Mutating an antibody Fv against a bacterial transcriptional repressor

The target is a bacterial transcriptional repressor, or one domain of it: MLTKWRKLVLDVINSSEKPLNAEDIYRLNNFKPNLSTVYRALNYLEKKSYISSVSFDGGTKYYFSKDKHFHFLYCTNCGKIEVFEECMASELEKKIKSKFGYLITDHVFYFKGLCKKCRKEVKGNE

The starting Fv, numbered sequentially along each chain, is: VH: QVQLKQSGPGLVQPSQSLSITCTVSGFSLKNYFVHWVRQSPGKGLEWLGVIFLRGMTDYNTPFTSRLSINKDNSKSQVFFKMNSLQSNDTAIYYCARSNPDDFEVLDYWGQGTLVTVSA VL: DILLTQSPVILSVSPGERVSFSCRASQSVDDDLHWYQQRTNGSPRLLIKYASESADGIPSRFSGSGSGTDFTLSINSVESEDIADYYCQQDFGEPTTFGAGTKLELK

In silico complex, binder last:
């Protein structure tokens, strides 16, 4: 069952064009409900498959609507996350199905690297 | 091997401050929450507050004005400070961790710090 | 605050017996109810999370059941090492709260 706070958290995520962590949701909703309640809502919503999540370095989870086909770029230096919607997974899924016989039901794509700003910092410190 | 080891004073004078350091090993404070819970004969187990991954905190309402939790991820330490102690603050104080996925499920606990507030 | 009422206060049993611990919540907490064991002079130890999920490394003789307001922890064959206090905790509502505990002792 979706309580008032669970509905609010879900609406914030579904309205976002970017994946959000718990603190993003807390700030976007003017620090309501308490951050503890935001985390409880996120755990419920993910467990019930209303939302999806990704973690790039084993740390902070970022949440997004399960209806969105998001792919991510993650900067390993500053933590910047960029979203792209272009999907080339169908060709790879055909090859995997042919080779291994799986029914593919979902995928998550993301890349790790250095954003434009962080590339300049690394190159400048050489 | 997940461990939470606590240090700090055992006997405290009235109106003084309590400080406890919880040193963790076997996991990173970047990935787990740390909670503080106390246990007293009068009130049993009582949740005091939590520090989140990036250092934000949430405190149980009666303690908001006198409780401060901080941490240093690089030292694997969480710092608990409570001001203006009175005799009814006599308790065993615990730090305990939780996985963000299982928020407020406390899967590993420190050994506890007995705090006695003298009359 | 959500009140958790544990009963009985003390359970006295013989080794090998089955025992059950009761926890009743003042309002529904869905399955957000967790159980802890605390031996004398020890720290609480997580046994069961989400009413019925065994925590890592917990012997299979421990099981939990219930949802909503009425919850049960069971030990299907008590061993001497199970002598401890047992606490329930809810994290459905803010703040998280604990029951007052049930003491298990051997006859």
């Amino acid at each position: 069952m979706l309580t008032k706070w669970r509905k609010l958290v879900l609406d914030v995520i579904n309205s976002s064009e970017k994946p959000l962590n718990a603190e993003d949701i807390y700030r976007l909703n003017n620090f309501k409900p308490n951050l503890s309640t935001v985390y409880r809502a996120l755990n419920y919503l993910e467990k019930k498959s209303y939302i999806s999540s990704v973690s790039f370095d084993g740390g902070t989870k970022y949440y997004f609507s399960k209806d969105k086909h998001f792919h991510f770029l993650y900067c390993t230096n500053c933590g910047k996350i960029e979203v792209f919607e272009e999907c080339m997974a169908s060709e790879l899924e055909k090859k995997i199905k042919s080779k291994f016989g799986y029914l593919i039901t979902d995928h998550v794509f993301y890349f790790k690297g250095l954003c434009k700003k962080c590339r300049k910092e690394v190159k400048g410190n050489e | 091997q997940v461990q939470l080891k606590q240090s700090g004073p055992g006997l405290v004078q009235p109106s003084q401050s309590l400080s406890i350091t919880c040193t963790v090993s076997g996991f990173s404070l970047k990935n787990y929450f740390v909670h503080w819970v106390r246990q007293s004969p009068g009130k049993g187990l009582e949740w005091l507050g939590v520090i989140f991954l990036r250092g934000m905190t949430d405190y149980n309402t009666p303690f908001t004005s006198r409780l401060s939790i901080n941490k240093d991820n690089s030292k694997s330490q969480v710092f608990f400070k409570m001001n203006s102690l009175q005799s009814n603050d006599t308790a065993i104080y615990y730090c305990a961790r939780s996985n963000p996925d299982d928020f407020e499920v406390l899967d590993y606990w420190g050994q506890g710090t007995l705090v006695t507030v003298s009359a | 605050d959500i009140l958790l009422t544990q009963s009985p206060v003390i359970l006295s049993v013989s080794p090998g017996e089955r025992v059950s611990f009761s926890c009743r919540a003042s309002q529904s907490v869905d399955d957000d109810l967790h159980w802890y064991q605390q031996r004398t002079n020890g720290s609480p130890r997580l046994l069961i999370k989400y009413a019925s999920e065994s925590a890592d490394g917990i012997p299979s003789r421990f099981s939990g059941s219930g949802s909503g307001t009425d919850f049960t922890l069971s030990i299907n064959s008590v061993e001497s090492e199970d002598i401890a206090d047992y606490y329930c905790q809810q994290d459905f509502g803010e703040p998280t709260t604990f029951g007052a505990g049930t003491k298990l002792e051997l006859k």

All structures and mutational effects here come from computational prediction, and none has been measured.

The first variant, VH D58->K, underperforms the starting design by a wide margin in silico. In CDR-H2, D58 hydrogen bonds to S36 on a target helix. With lysine there, the complex can no longer be modelled with confidence, probably because a long, positive donor cannot stand in for a short acceptor.

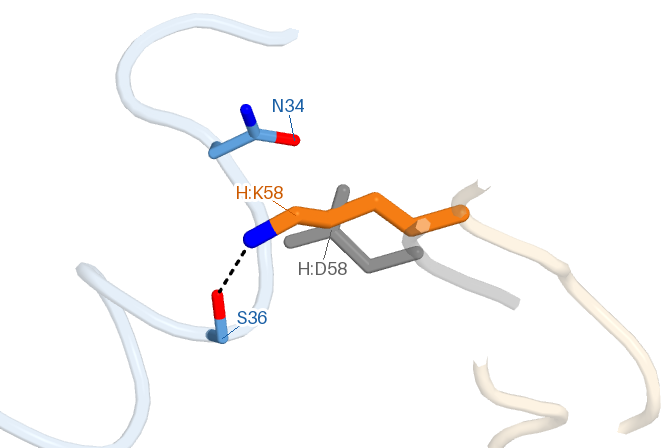
VH D58->K near target N34 and S36, with the old side chain in gray, the new one in orange and target residues in blue. Dashes in these pictures mark polar contacts in a single prediction; only those that persist from model to model count as bonds in the text.

VH D101->L gives a large predicted loss. This CDR-H3 aspartate forms a salt bridge with K61 in a target loop and a backbone hydrogen bond to target N43, although it lies near the like-charged E46. Leucine yields no reliable binding mode, which suggests that the salt bridge is worth more than relief from the repulsion.

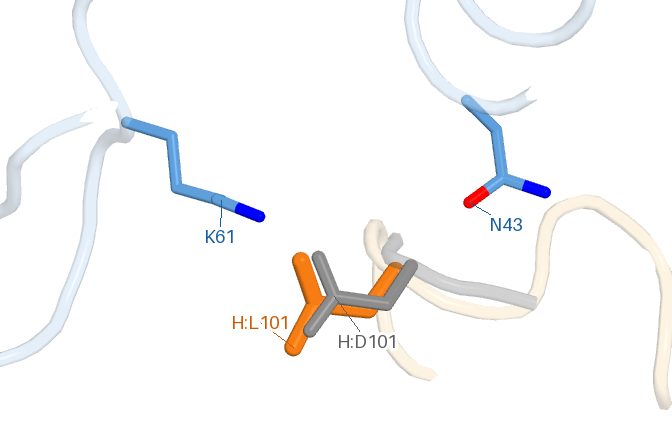
VH D101->L beside target N43 and K61.

With VH F52->N, the modelled interaction gets much weaker. The CDR-H2 ring rests against target L35, S36 and Y39, and with asparagine the placement of the Fv becomes uncertain. A small polar amide is presumably poor cover for this largely hydrophobic patch.

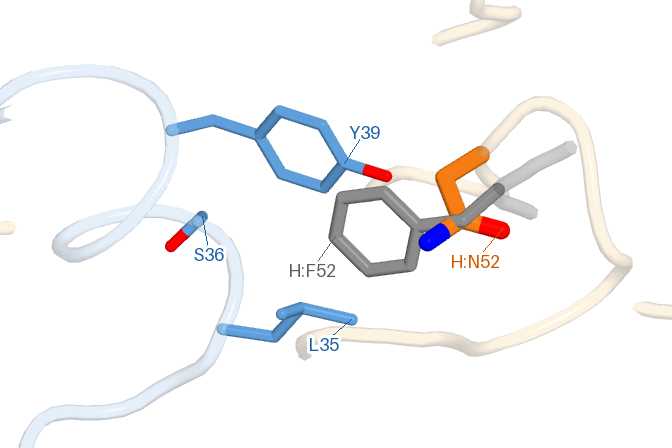
VH F52->N with target L35, S36 and Y39.

VH E104->L outperforms the starting design in silico and becomes the best design so far. The CDR-H3 glutamate makes a salt bridge with target R40, which leucine only grazes. Elsewhere, VH D58 gains a hydrogen bond to the backbone of target S36, VH F103 bonds through its backbone to target N43, and VL D32 pairs with target R6. Removing the charge may let the surrounding loops settle more favorably.

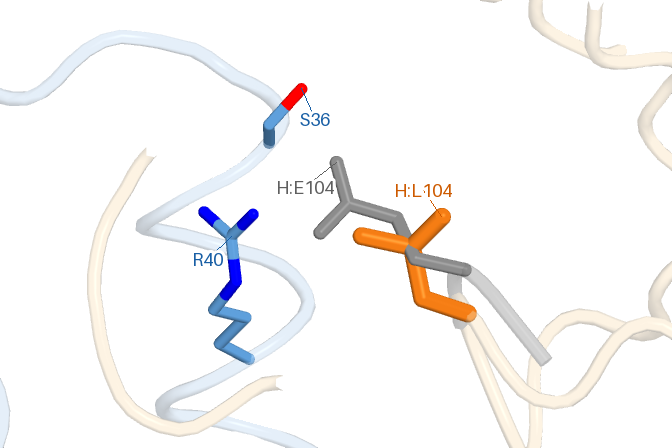
VH E104->L near target S36 and R40.

On that background, VL G93->E brings a predicted gain and is carried forward. Both glycine and glutamate at this CDR-L3 position make only marginal contact with target R40, and VH D58 loses its packing against target N34, so the contacts do not explain the improvement. Extra negative charge near a basic surface is one possibility.

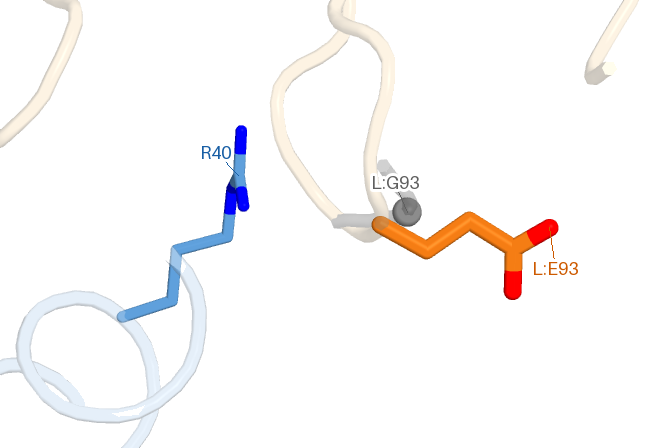
VL G93->E next to target R40.

The next variant combines VH P100->L with VL P95->S. Predicted affinity is higher, and both mutations are kept. In CDR-H3, L100 retains the proline's backbone hydrogen bond to target N43 and adds packing against K61. In CDR-L3, S95 makes a backbone hydrogen bond to target R40, where proline had no consistent contact.

Around them, VH D102 and VL Y50 engage target K47, and VH L104 now packs against R40. VH D101 loses its packing on K61, and the salt bridges from VL E53 to K47 and VL D91 to R40 disappear. Replacing the prolines may free both loops to adjust, but this variant alone cannot divide the credit.

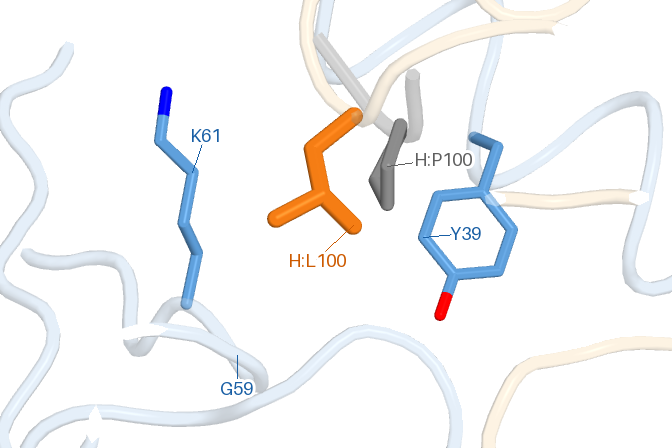
VH P100->L with target Y39, G59 and K61.

Together, VH F33->N and VL D30->N fall far below the best design so far in silico. In CDR-H1, F33 packs against target Y39, whereas asparagine finds no stable partner. In CDR-L1, the salt bridge from D30 to target R6 dwindles to a glancing contact. VH D102, F103 and L104 also lose interactions, despite new ones from VH L53 to target G59 and VL E53 to K47. Either mutation, or both, could be responsible.

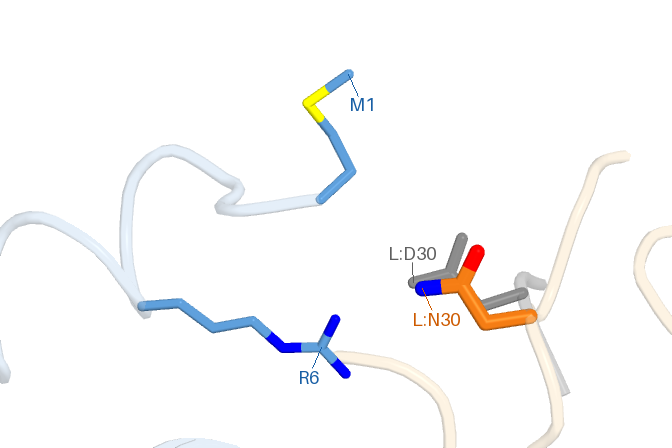
VL D30->N near target M1 and R6.

The reversion VL S95->P makes the modelled interaction weaker, so serine stays. The backbone hydrogen bond from position 95 to target R40 goes, and VL E93, which in the best design so far reaches target T3 and R6, loses both. New hydrogen bonds from VL F92 to R40 and from VL E94 to target N34 and T37 apparently do not compensate. This isolates a benefit of serine, plausibly because proline's ring forces a different shape on CDR-L3.

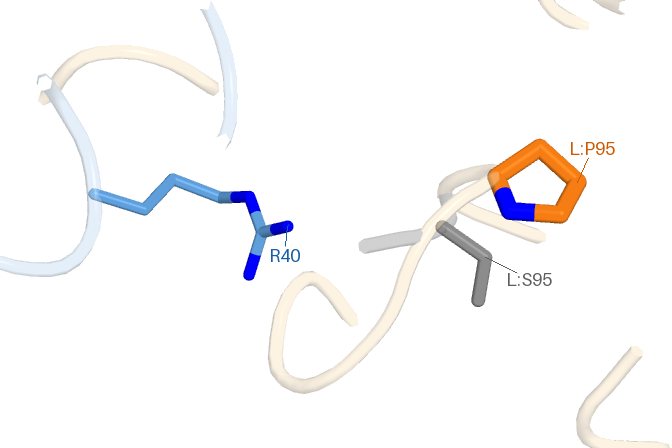
VL S95->P beside target R40.

VH N31->Y leaves predicted affinity about the same and is not adopted. The CDR-H1 asparagine just brushes target loop residues G58 and G59, while tyrosine packs against them. VL D30 gains a hydrogen bond to the backbone of target M1, but VH L100 loses its packing on K61. Extra contact with this glycine loop seems to buy little.

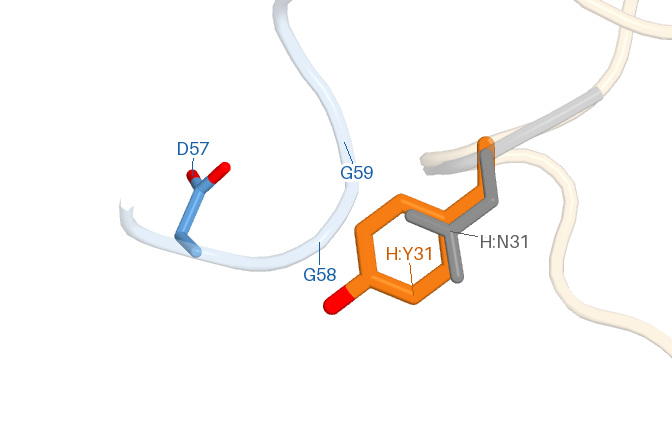
VH N31->Y alongside target D57, G58 and G59.

For VH D58->F, the predicted loss is large. In the best design so far, the aspartate packs against target N34 and hydrogen bonds to both the side chain and backbone of S36. Phenylalanine can make neither bond, and no convincing complex emerges. Taken with the lysine result, this suggests a need for a compact acceptor at the start of the target helix.

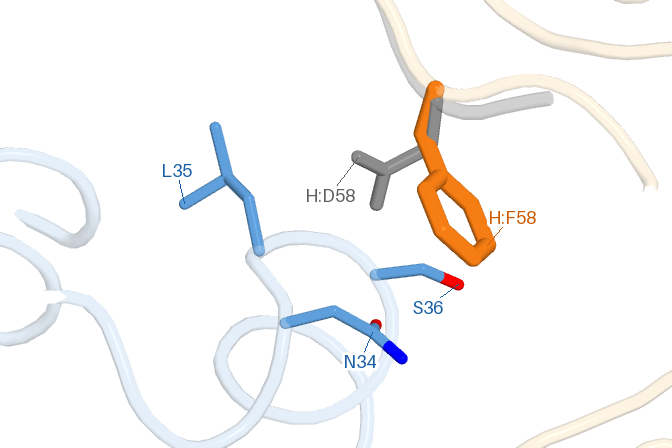
VH D58->F with target N34, L35 and S36.

Pairing VH L100->G with VL D32->N makes no clear difference in silico, and neither is retained. Glycine keeps the backbone hydrogen bond to target N43 but gives up the packing on K61. In CDR-L1, the salt bridge from position 32 to target R6 becomes a hydrogen bond. VH D102 lets go of target K47 and VH F103 of R40, while VL E53 picks up K47 and VH N31 meets G59. Unless opposing effects cancel, neither the leucine side chain nor this negative charge is essential.

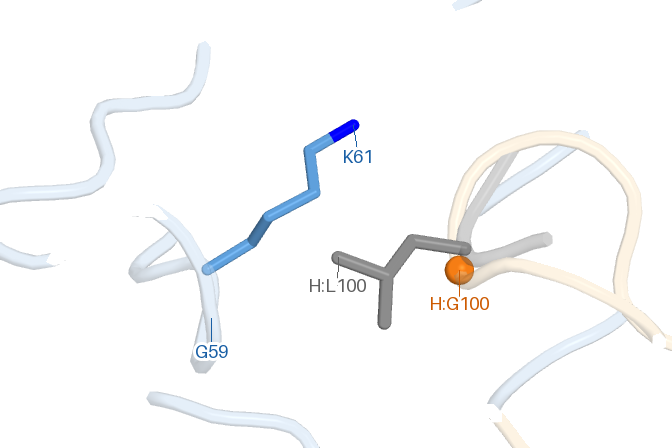
VH L100->G near target G59 and K61.

VH F52->W drops predicted affinity sharply. Phenylalanine fits against target L35, S36 and Y39, but tryptophan leaves the complex without a dependable arrangement. Since both a smaller polar residue and a larger aromatic fare badly, the site appears to select for size and shape as well as hydrophobicity.

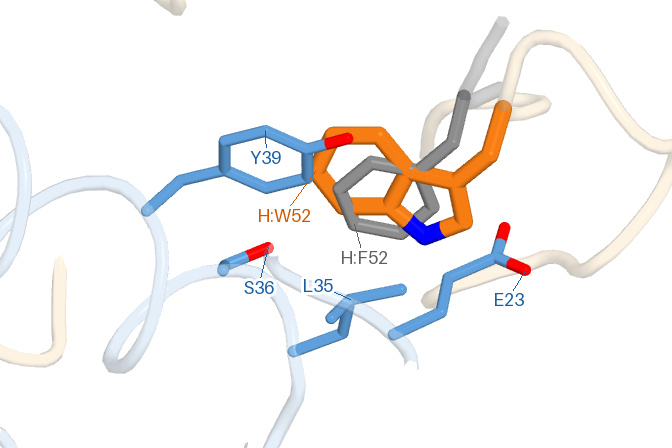
VH F52->W among target E23, L35, S36 and Y39.

VH V50->G underperforms the best design so far in silico. This CDR-H2 valine only skims target S36, and glycine has no lasting contact. The other changes lie farther away: VH L104 comes off target R40, VL F92 comes off T3, and VL D91 trades its backbone hydrogen bond to R40 for a salt bridge. Valine may therefore matter mainly as support for neighboring loops.

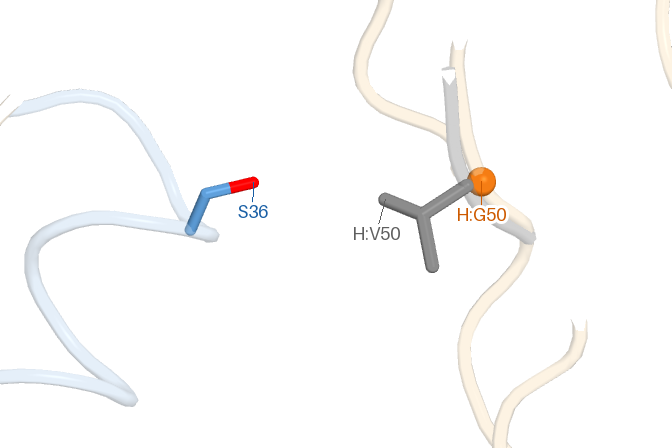
VH V50->G next to target S36.

VL E93->Y results in a predicted loss. In the best design so far, glutamate hydrogen bonds to target T3 and forms a salt bridge with R6. Tyrosine keeps the packing on T3 and the backbone bond to R40, and adds packing and a hydrogen bond with target W5. However, it forfeits the T3 hydrogen bond and the salt bridge, and VL S95 loses its bond to R40. Glutamate's advantage over both glycine and tyrosine suggests that an acid suits this spot.

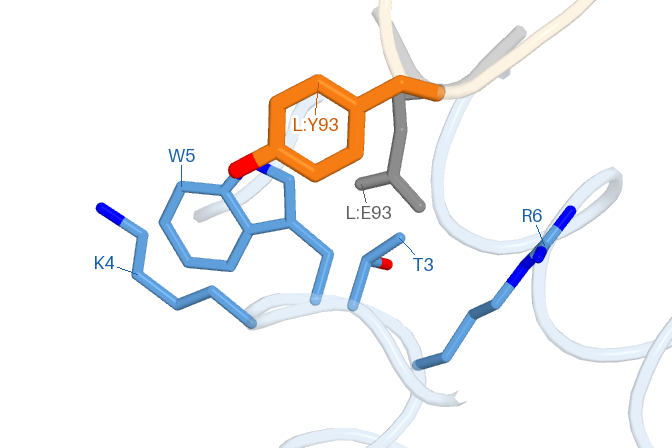
VL E93->Y with target T3, K4, W5 and R6.

After VH D102->N, the modelled interaction is essentially unchanged, and aspartate is kept. The CDR-H3 salt bridge to target K47 gives way to a faint contact with N43, and packing is lost between VH L100 and K61 and between VL Y50 and K47. VL E53 takes over the pairing with K47, which may explain the tolerance.

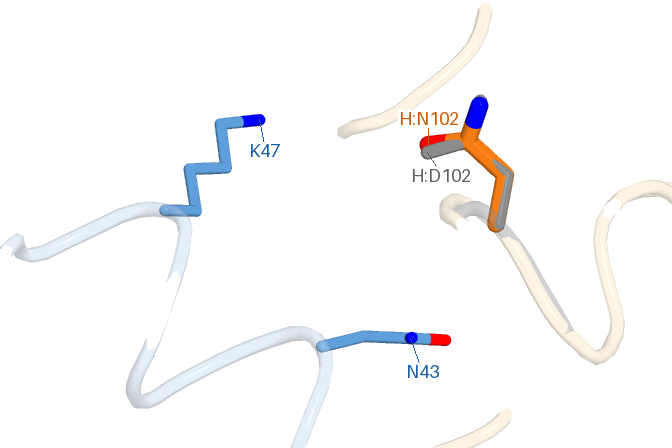
VH D102->N near target N43 and K47.

The best design overall carries VH P100->L and E104->L with VL G93->E and P95->S. It far outperforms the start in silico, and its interface is predicted with confidence.

Its sequence is: VH: QVQLKQSGPGLVQPSQSLSITCTVSGFSLKNYFVHWVRQSPGKGLEWLGVIFLRGMTDYNTPFTSRLSINKDNSKSQVFFKMNSLQSNDTAIYYCARSNLDDFLVLDYWGQGTLVTVSA VL: DILLTQSPVILSVSPGERVSFSCRASQSVDDDLHWYQQRTNGSPRLLIKYASESADGIPSRFSGSGSGTDFTLSINSVESEDIADYYCQQDFEESTTFGAGTKLELK

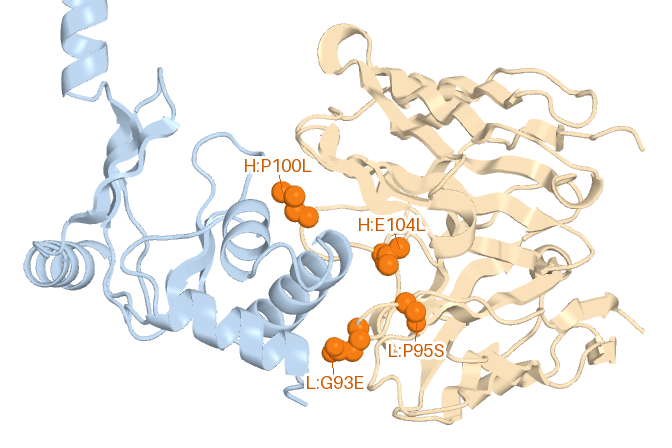
The final complex, with the target in pale blue, the Fv in pale orange and the side chains that differ from the start as orange spheres.

Against this target, the predictions favor close aromatic packing on the helix bearing L35, S36, Y39 and R40, flanked by well-placed acids. VH F52 and D58 appear central, a phenyl ring covering L35 and Y39 and a short carboxylate bonding to S36. VH F33 and F103 also pack on Y39, though neither is tested alone. Target R40 is best served by leucine at VH 104 and backbone hydrogen bonds from CDR-L3, helped by serine at VL 95.

Acids are favored at VH 101, facing target K61, and at VL 93, facing T3 and R6. The charges at VH 102 and VL 32 look more negotiable, as do the side chains at VH 31 and 100. The predictions argue against shrinking or enlarging VH F52, putting a basic or bulky residue at VH 58, making VH 101 hydrophobic, stripping the side chain from VH V50, or placing tyrosine at VL 93 or proline at VL 95.